# Minibinder mutations against a nucleotidyltransferase domain-containing protein

The target is a nucleotidyltransferase domain-containing protein.

Target sequence: MTRDIQPLLRKIVEILVTEYQPERIILFGSRAYGESDRTSDIDLLILKETDKSFPKRWAEVCELTAEIVGTIPFSPLVITPAELEKRCAKGDQFFEEILTRGKVLYARRG

Starting minibinder, the first baseline: GLSLTKEEDEESRKQLEGIKEFLREFAKEDPGIDVEEAEKEVAEMPADKRKAMYRAYQKARRR

A model of the two together, with the target as the first chain:
């Protein structure tokens, strides 16, 4: 079997669900779309209700996951459900692609 | 430590401006976002953290 990152992704999700409590975590980019290699980013869209600034959201997620991510490029993007809704209402193709091609790793009950 | 080289300093400035462009564009439709506070926080980051954040956020700007 070739190596994959699924065990690492499960640990990232477990830590974030336990310590950050997001609404949803979606894998996107080359690792979700089947074009990845060992140097590819782990691209996560993280939906989280918060009033913190974008830099603080990013920093908190990075701090929580740093030990298990190690040297793998990790690119979390944290937005609120309301922010995502506004982007989709304006036809933002980046977020629409994530919602249609991304892999949902976690969704809060429902 | 060493001062940033001219190339590192210029790259860091470009990364900062790229993040600011993302913040400003995103805030156009969300007036609750305090862009000035966020820009200040990014400017005060160590350069290596700013580079990592830029990497995460620049993908949202590709159209």
């Amino acid at each position: 079997m070739t190596r994959d990152i699924q065990p690492l992704l499960r640990k990232i999700v477990e830590i974030l669900v336990t310590e950050y409590q997001p609404e949803r975590i979606i894998l996107f980019g080359s690792r979700a779309y089947g074009e990845s290699d060992r140097t590819s980013d782990i691209d996560l869209l993280i939906l989280k209700e918060t009033d913190k600034s974008f830099p603080k959201r990013w920093a908190e997620v990075c701090e929580l996951t740093a030990e298990i991510v190690g040297t793998i490029p990790f690119s979390p993007l944290v937005i609120t459900p309301a922010e995502l809704e506004k982007r989709c209402a304006k036809g933002d193709q980046f977020f629409e692609e994530i919602l249609t091609r991304g892999k949902v790793l976690y969704a809060r009950r429902g | 430590g060493l001062s940033l080289t001219k190339e590192e300093d210029e790259e860091s400035r470009k990364q900062l401006e790229g993040i600011k462009e993302f913040l400003r564009e995103f805030a156009k439709e969300d007036p609750g976002i305090d862009v000035e506070e966020a820009e200040k926080e990014v400017a005060e980051m160590p350069a290596d953290k700013r580079k990592a954040m830029y990497r995460a956020y620049q993908k949202a700007r590709r159209r």

Nobody has measured binding here: the structures and the effects of every mutation are computed by a structure prediction model.

## I33M and A60M

I33M with A60M / the target: unfavorable, by prediction, and the baseline stays as it is. I33 sits in a loop against the target's F54, and M33 keeps that contact. A60, on helix 3, touches the target's F94; the longer M60 also reaches L77 and F95. Meanwhile binder Y57 loses its contact with F54. That loss may matter, but the contacts don't settle why the mutant falls behind.

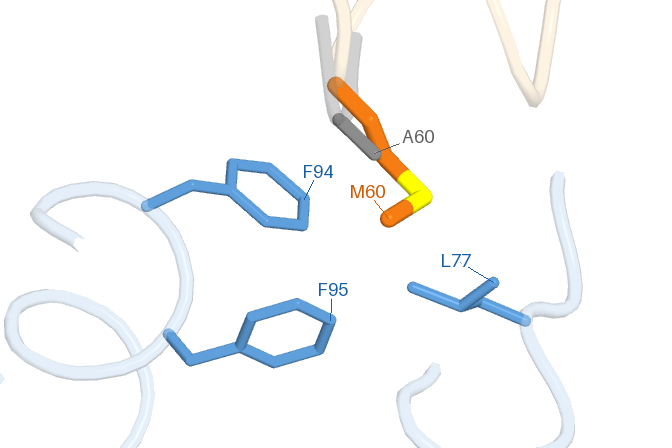
A60M, with the old side chain in gray, the new one in orange and the target's L77, F94 and F95 in blue. Each close-up shows one of several predicted models, with close polar atoms joined by dashes; the discussion ignores those that don't recur across predictions.

## F26Y and K49Y

F26Y plus K49Y appears strongly detrimental to binding in the model, so neither is kept. In the baseline, F26 on helix 1 lies among the target's F54, E83, R87 and F95, while K49 on helix 3 lies along W58. The mutant has no reliably predicted pose, so its new contacts can't be read. One plausible reason is that tyrosine brings a polar hydroxyl to a largely greasy site.

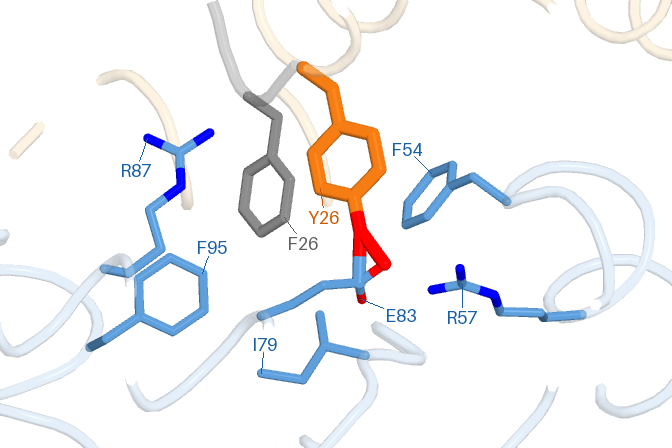
F26Y, drawn with the target's F54, R57, I79, E83, R87 and F95.

## F26L, A52S and R63Q

The F26L, A52S, R63Q variant shows much reduced predicted binding to the target, and the baseline stands. F26 has the contacts just described, A52 on helix 3 rests against the target's W58, and R63 near the chain's end forms a salt bridge with D92. The model can't place this mutant dependably. Leucine is still greasy but lacks the aromatic ring, which may be part of the problem; the three changes can't be separated.

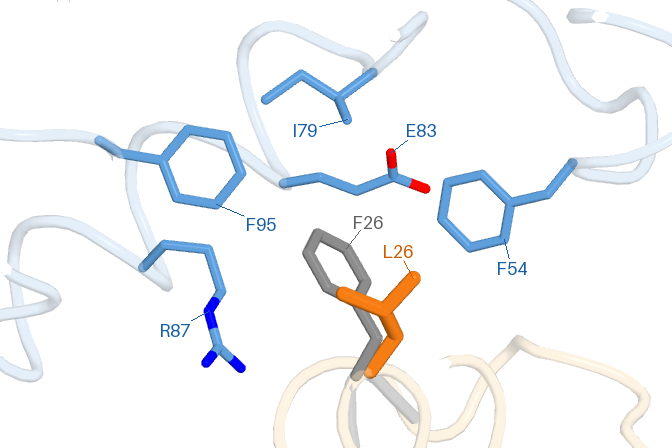
F26L laid onto the earlier design's pose, with the target's F54, I79, E83, R87 and F95.

## L23N and A60L

L23N with A60L / the target: very unfavorable, as predicted, and the baseline is unchanged. L23 on helix 1 packs against the target's F54, and A60 touches F94. Confidence in the mutant's placement collapses. Asparagine is polar and a poor match for a phenylalanine ring, a likely contributor, though A60L could share the blame.

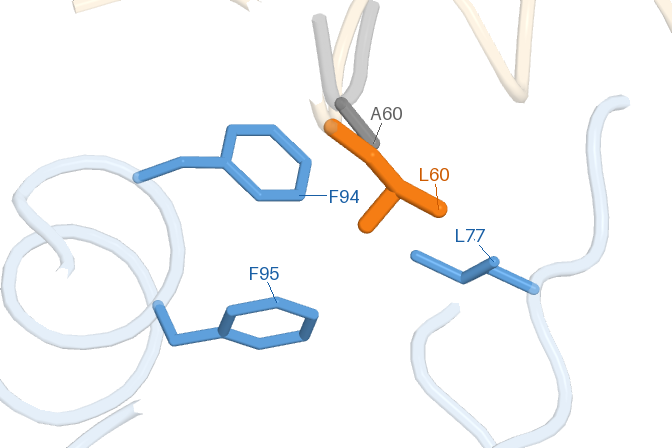
A60L, drawn with the target's L77, F94 and F95.

## I33V, E41Y and R55K

I33V, E41Y and R55K together appear highly detrimental to the predicted binding; none is adopted. E41, on helix 2, hydrogen-bonds to the target's S53, lies against P55 and K56, and pairs its charge with K56. R55 on helix 3 forms a salt bridge with D41, and I33 touches F54. The mutant's pose is too uncertain to interpret. I33V and R55K are mild swaps, whereas E41Y removes a negative charge facing a lysine, perhaps the costlier change.

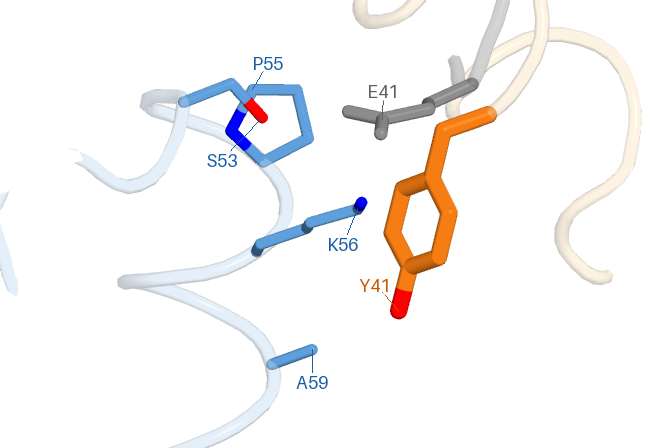
E41Y, drawn with the target's S53, P55, K56 and A59.

## E29D, D30R and M53Y

The E29D, D30R, M53Y variant shows far weaker modelled binding to the target, so the baseline remains. E29, late in helix 1, forms a salt bridge with the target's K90. D30, in the loop after it, pairs with K86 but sits close to the like-charged E83. M53 on helix 3 covers F54, P55 and W58. No trustworthy complex emerges. D30R puts a positive charge near K86, where repulsion is likely, but M53Y is equally untested alone.

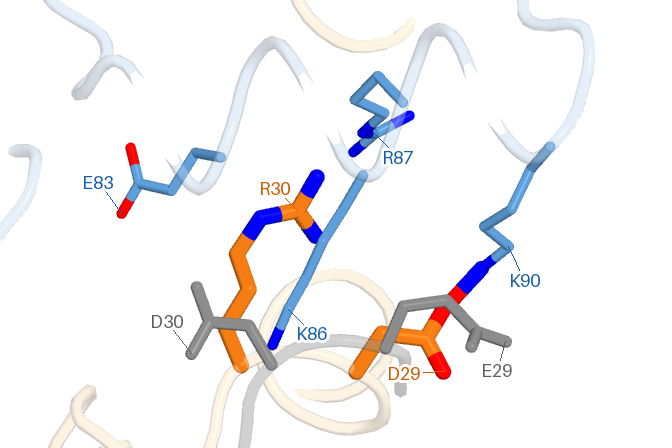
D30R and E29D, drawn with the target's E83, K86, R87 and K90.

## F26P and D30N

F26P with D30N / the target: very unfavorable in the prediction, and the baseline carries on. The mutations replace the F26 ring among F54, E83, R87 and F95, and the D30 charge that pairs with the target's K86. The model loses its grip on the pose. Proline tends to disrupt helices, and F26 lies within one, so damage to helix 1 is a reasonable suspicion.

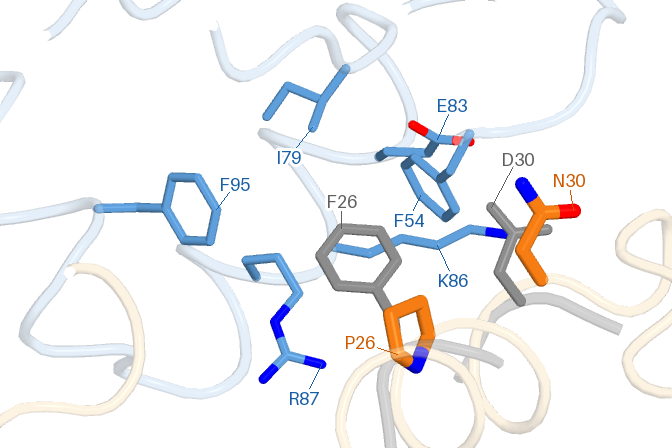
F26P and D30N laid onto the earlier design's pose, with the target's F54, I79, E83, K86, R87 and F95.

## F26L, K49Q and A52S

F26L, K49Q and A52S appear severely detrimental to binding, according to the model, and are dropped. K49 and A52 both lie against the target's W58, while F26 fills its place beside F54 and F95. Again there is no dependable complex to examine. Losing the F26 ring is a possible cause here too, but A52S also accompanied F26L before, so the two remain entangled.

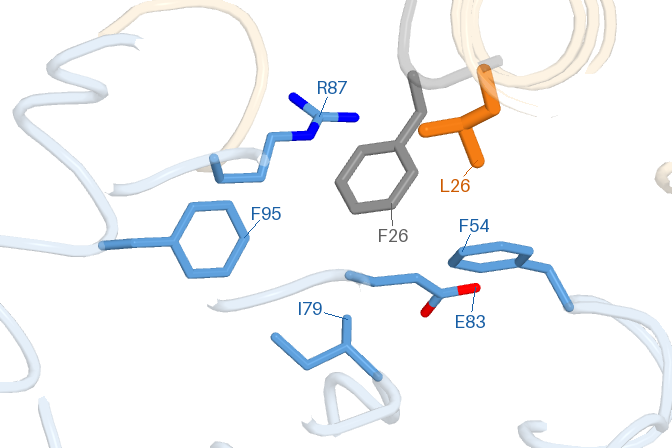
F26L, drawn with the target's F54, I79, E83, R87 and F95.

## F22L and E29D

The F22L, E29D variant shows reduced predicted binding to the target, and the baseline holds. F22 on helix 1 packs on the target's F54; L22 makes no lasting contact. D29 still lies against K90 but no longer forms the salt bridge that E29 had, and binder F26 loses its contact with E83. The smaller, non-aromatic leucine probably covers F54 less well.

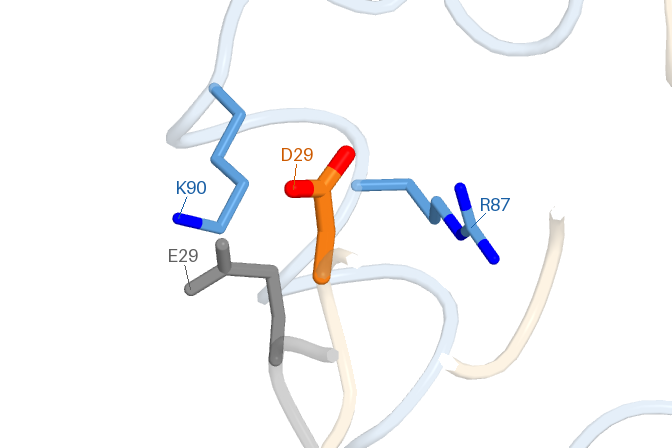
E29D, drawn with the target's R87 and K90.

## M53W and R55K

M53W with R55K / the target: unfavorable, as computed, so the baseline is retained. W53 keeps M53's contacts with F54, P55 and W58, and its side chain adds a hydrogen bond to the backbone of F54. K55 preserves the salt bridge with D41. Elsewhere, binder Y57 gains a hydrogen bond to the backbone of the target's V78, and A60 reaches F95. Nothing in these contacts explains the poorer result.

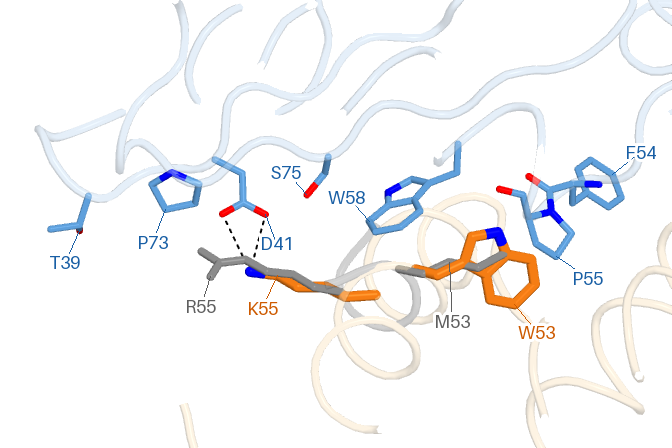
M53W and R55K, drawn with the target's T39, D41, F54, P55, W58, P73 and S75.

## E29D and I33M

E29D plus I33M appears beneficial to binding in the model, and the pair enters the baseline. E29 had paired with K90 alone; D29 forms salt bridges with both R87 and K90, and its backbone hydrogen-bonds to K86. M33 stays on F54, as I33 did. D30 gives up its salt bridge with K86. The wider charge pairing at D29 may account for the gain, though I33M isn't isolated from it.

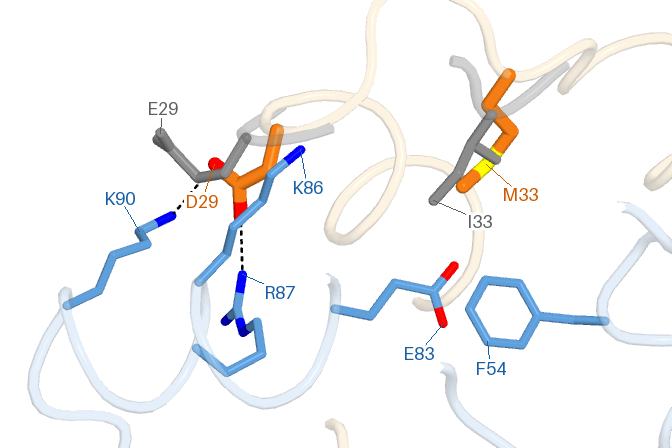
E29D and I33M, drawn with the target's F54, E83, K86, R87 and K90.

## L23W, E41Y and M53G

The L23W, E41Y, M53G variant shows drastically reduced binding to the target in the prediction, and the baseline is untouched. L23 packs on F54, E41 holds S53, P55 and K56, and M53 now covers P55 and W58. The mutant's position can't be trusted. Glycine has no side chain to cover W58, one likely weakness among three simultaneous changes.

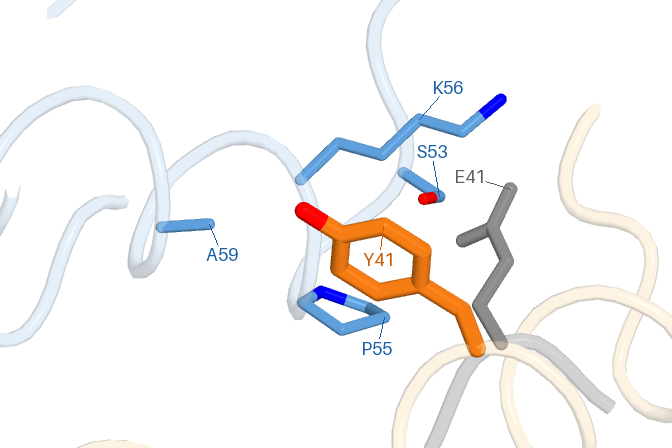
E41Y, drawn with the target's S53, P55, K56 and A59.

## E41V and M53Q

E41V with M53Q / the target: very unfavorable, on the model's account, and neither is kept. The baseline's E41 offers the target a hydrogen bond at S53 and a salt bridge at K56, and M53 rests on P55 and W58. The predicted complex is no longer reliable. Valine can provide neither polar interaction, which fits the result without excluding M53Q.

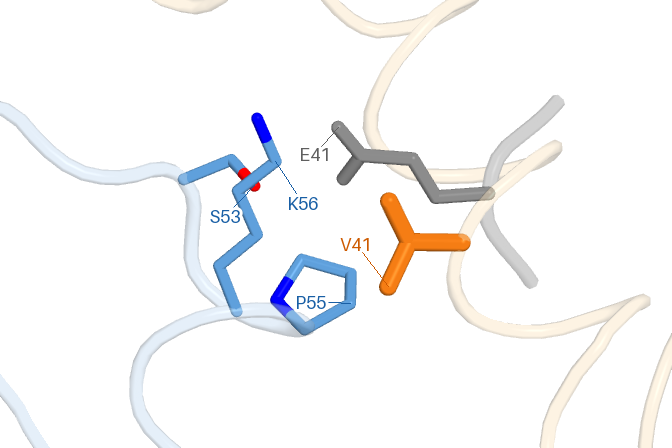
E41V, drawn with the target's S53, P55 and K56.

## V42A and R63P

V42A and R63P together appear greatly beneficial to the predicted binding, and both join the baseline. V42 on helix 2 packs on the target's P55, while A42 only grazes it. R63 merely brushes D92, Q93 and F94; P63 has no stable contact. M45 also leaves P55, and Y57 leaves W58. The interface loses contacts, so they can't explain the large gain.

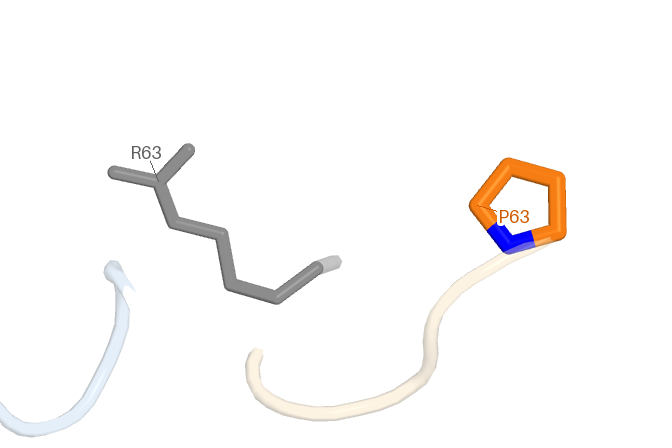
R63P, with the old binder laid onto the new pose and no target residue close enough to be drawn.

## A38Q, A56T and A60M

The A38Q, A56T, A60M variant shows improved predicted binding to the target, and all three mutations are carried forward. On helix 2, A38 packs on P55; Q38 instead meets S53, and its side chain hydrogen-bonds to the backbone of F54. On helix 3, A56 touches only S75, whereas T56 hydrogen-bonds to W58 and also contacts S75, P76 and L77. M60 keeps F94 and adds F95. E41 loses its packing on K56, and Y57 its contact with F54. Larger side chains filling more of the interface may explain the gain, with no single one credited.

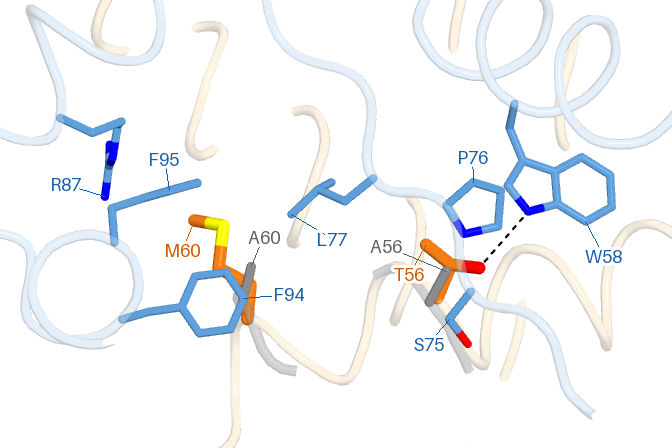
A56T and A60M, drawn with the target's W58, S75, P76, L77, R87, F94 and F95.

## F22L and E41K

F22L with E41K / the target: very unfavorable, the model predicts, and the baseline remains. F22 now packs on both F54 and L77, and E41 still pairs with K56 and hydrogen-bonds to S53. No credible pose survives the change. E41K sets lysine against lysine, so repulsion is a likely factor, alongside the loss of the F22 ring.

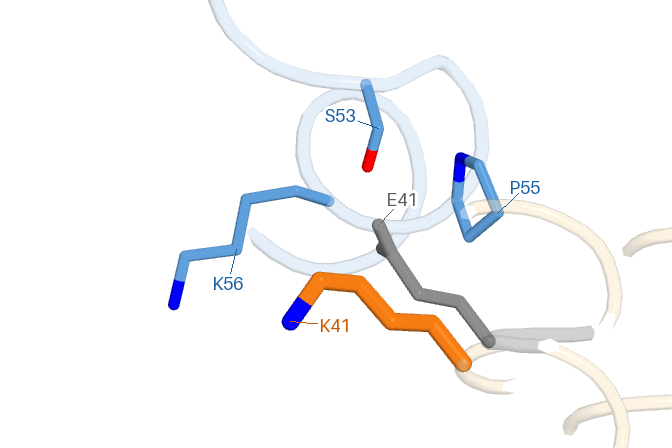
E41K, drawn with the target's S53, P55 and K56.

## M45F and R62Q

M45F plus R62Q appears inconsequential for binding, as predicted, and is not carried forward. M45, in the loop before helix 3, packs on the target's W58; F45 adds P55 and A59. R62 and Q62 both just skim F94. Binder Y57 regains F54. These extra contacts bring no clear predicted benefit, for reasons the structure doesn't show.

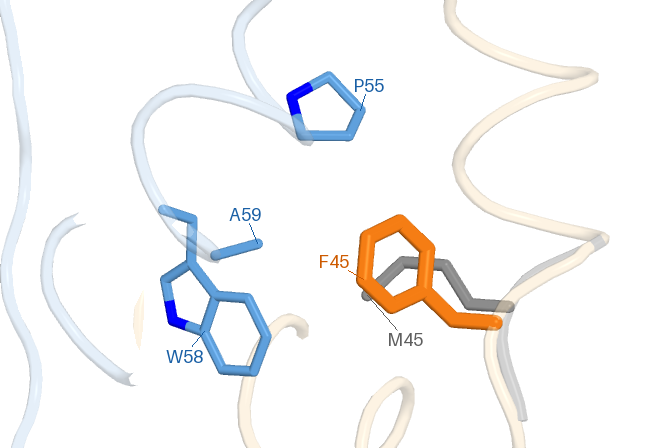
M45F, drawn with the target's P55, W58 and A59.

## The final design

The best design is the baseline carrying E29D, I33M, A38Q, V42A, A56T, A60M and R63P. It is predicted to bind far better than the start, with a confidently modelled interface.

Final sequence: GLSLTKEEDEESRKQLEGIKEFLREFAKDDPGMDVEEQEKEAAEMPADKRKAMYRTYQKMRRP

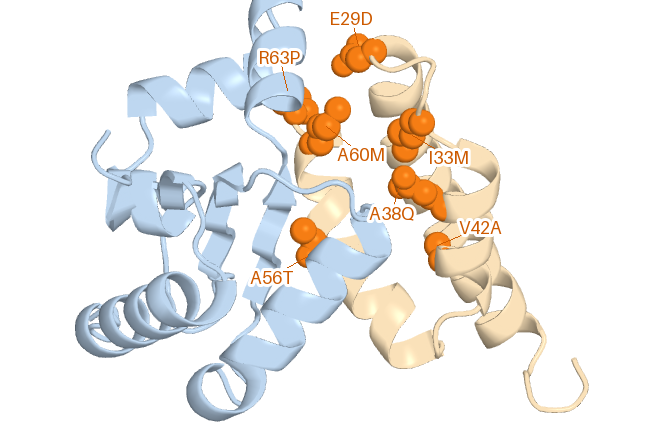
The whole final complex, with the target in pale blue, the binder in pale orange and the side chains that differ from the start as orange spheres.

## What this target wants from a binder

The predictions favor a greasy, partly aromatic face on helix 1. F22, L23 and F26 gather around the target's F54, and every mutant that alters one of them fares worse, though always in company with another mutation. Phenylalanine looks safest at 26, where tyrosine, leucine and proline all accompany a lost pose.

On helix 3, M53 suits P55 and W58 better than any replacement tried, again never tested alone. T56 and M60 extend the contact to L77, F94 and F95, but A60M sits in one losing and one winning combination, so its value depends on context.

Charge should complement the target. The predictions favor an acid at 41, facing K56; tyrosine, valine and lysine there all come with large losses. An acid at 29 suits R87 and K90, although aspartate's record is mixed. Bases at 55 and 59 face D41 and D43.

The things to avoid are a positive charge beside K56 or K86, a polar side chain against F54, and a proline within helix 1. Contact-counting alone is a poor guide: V42A with R63P gives up contacts and still brings a large predicted gain.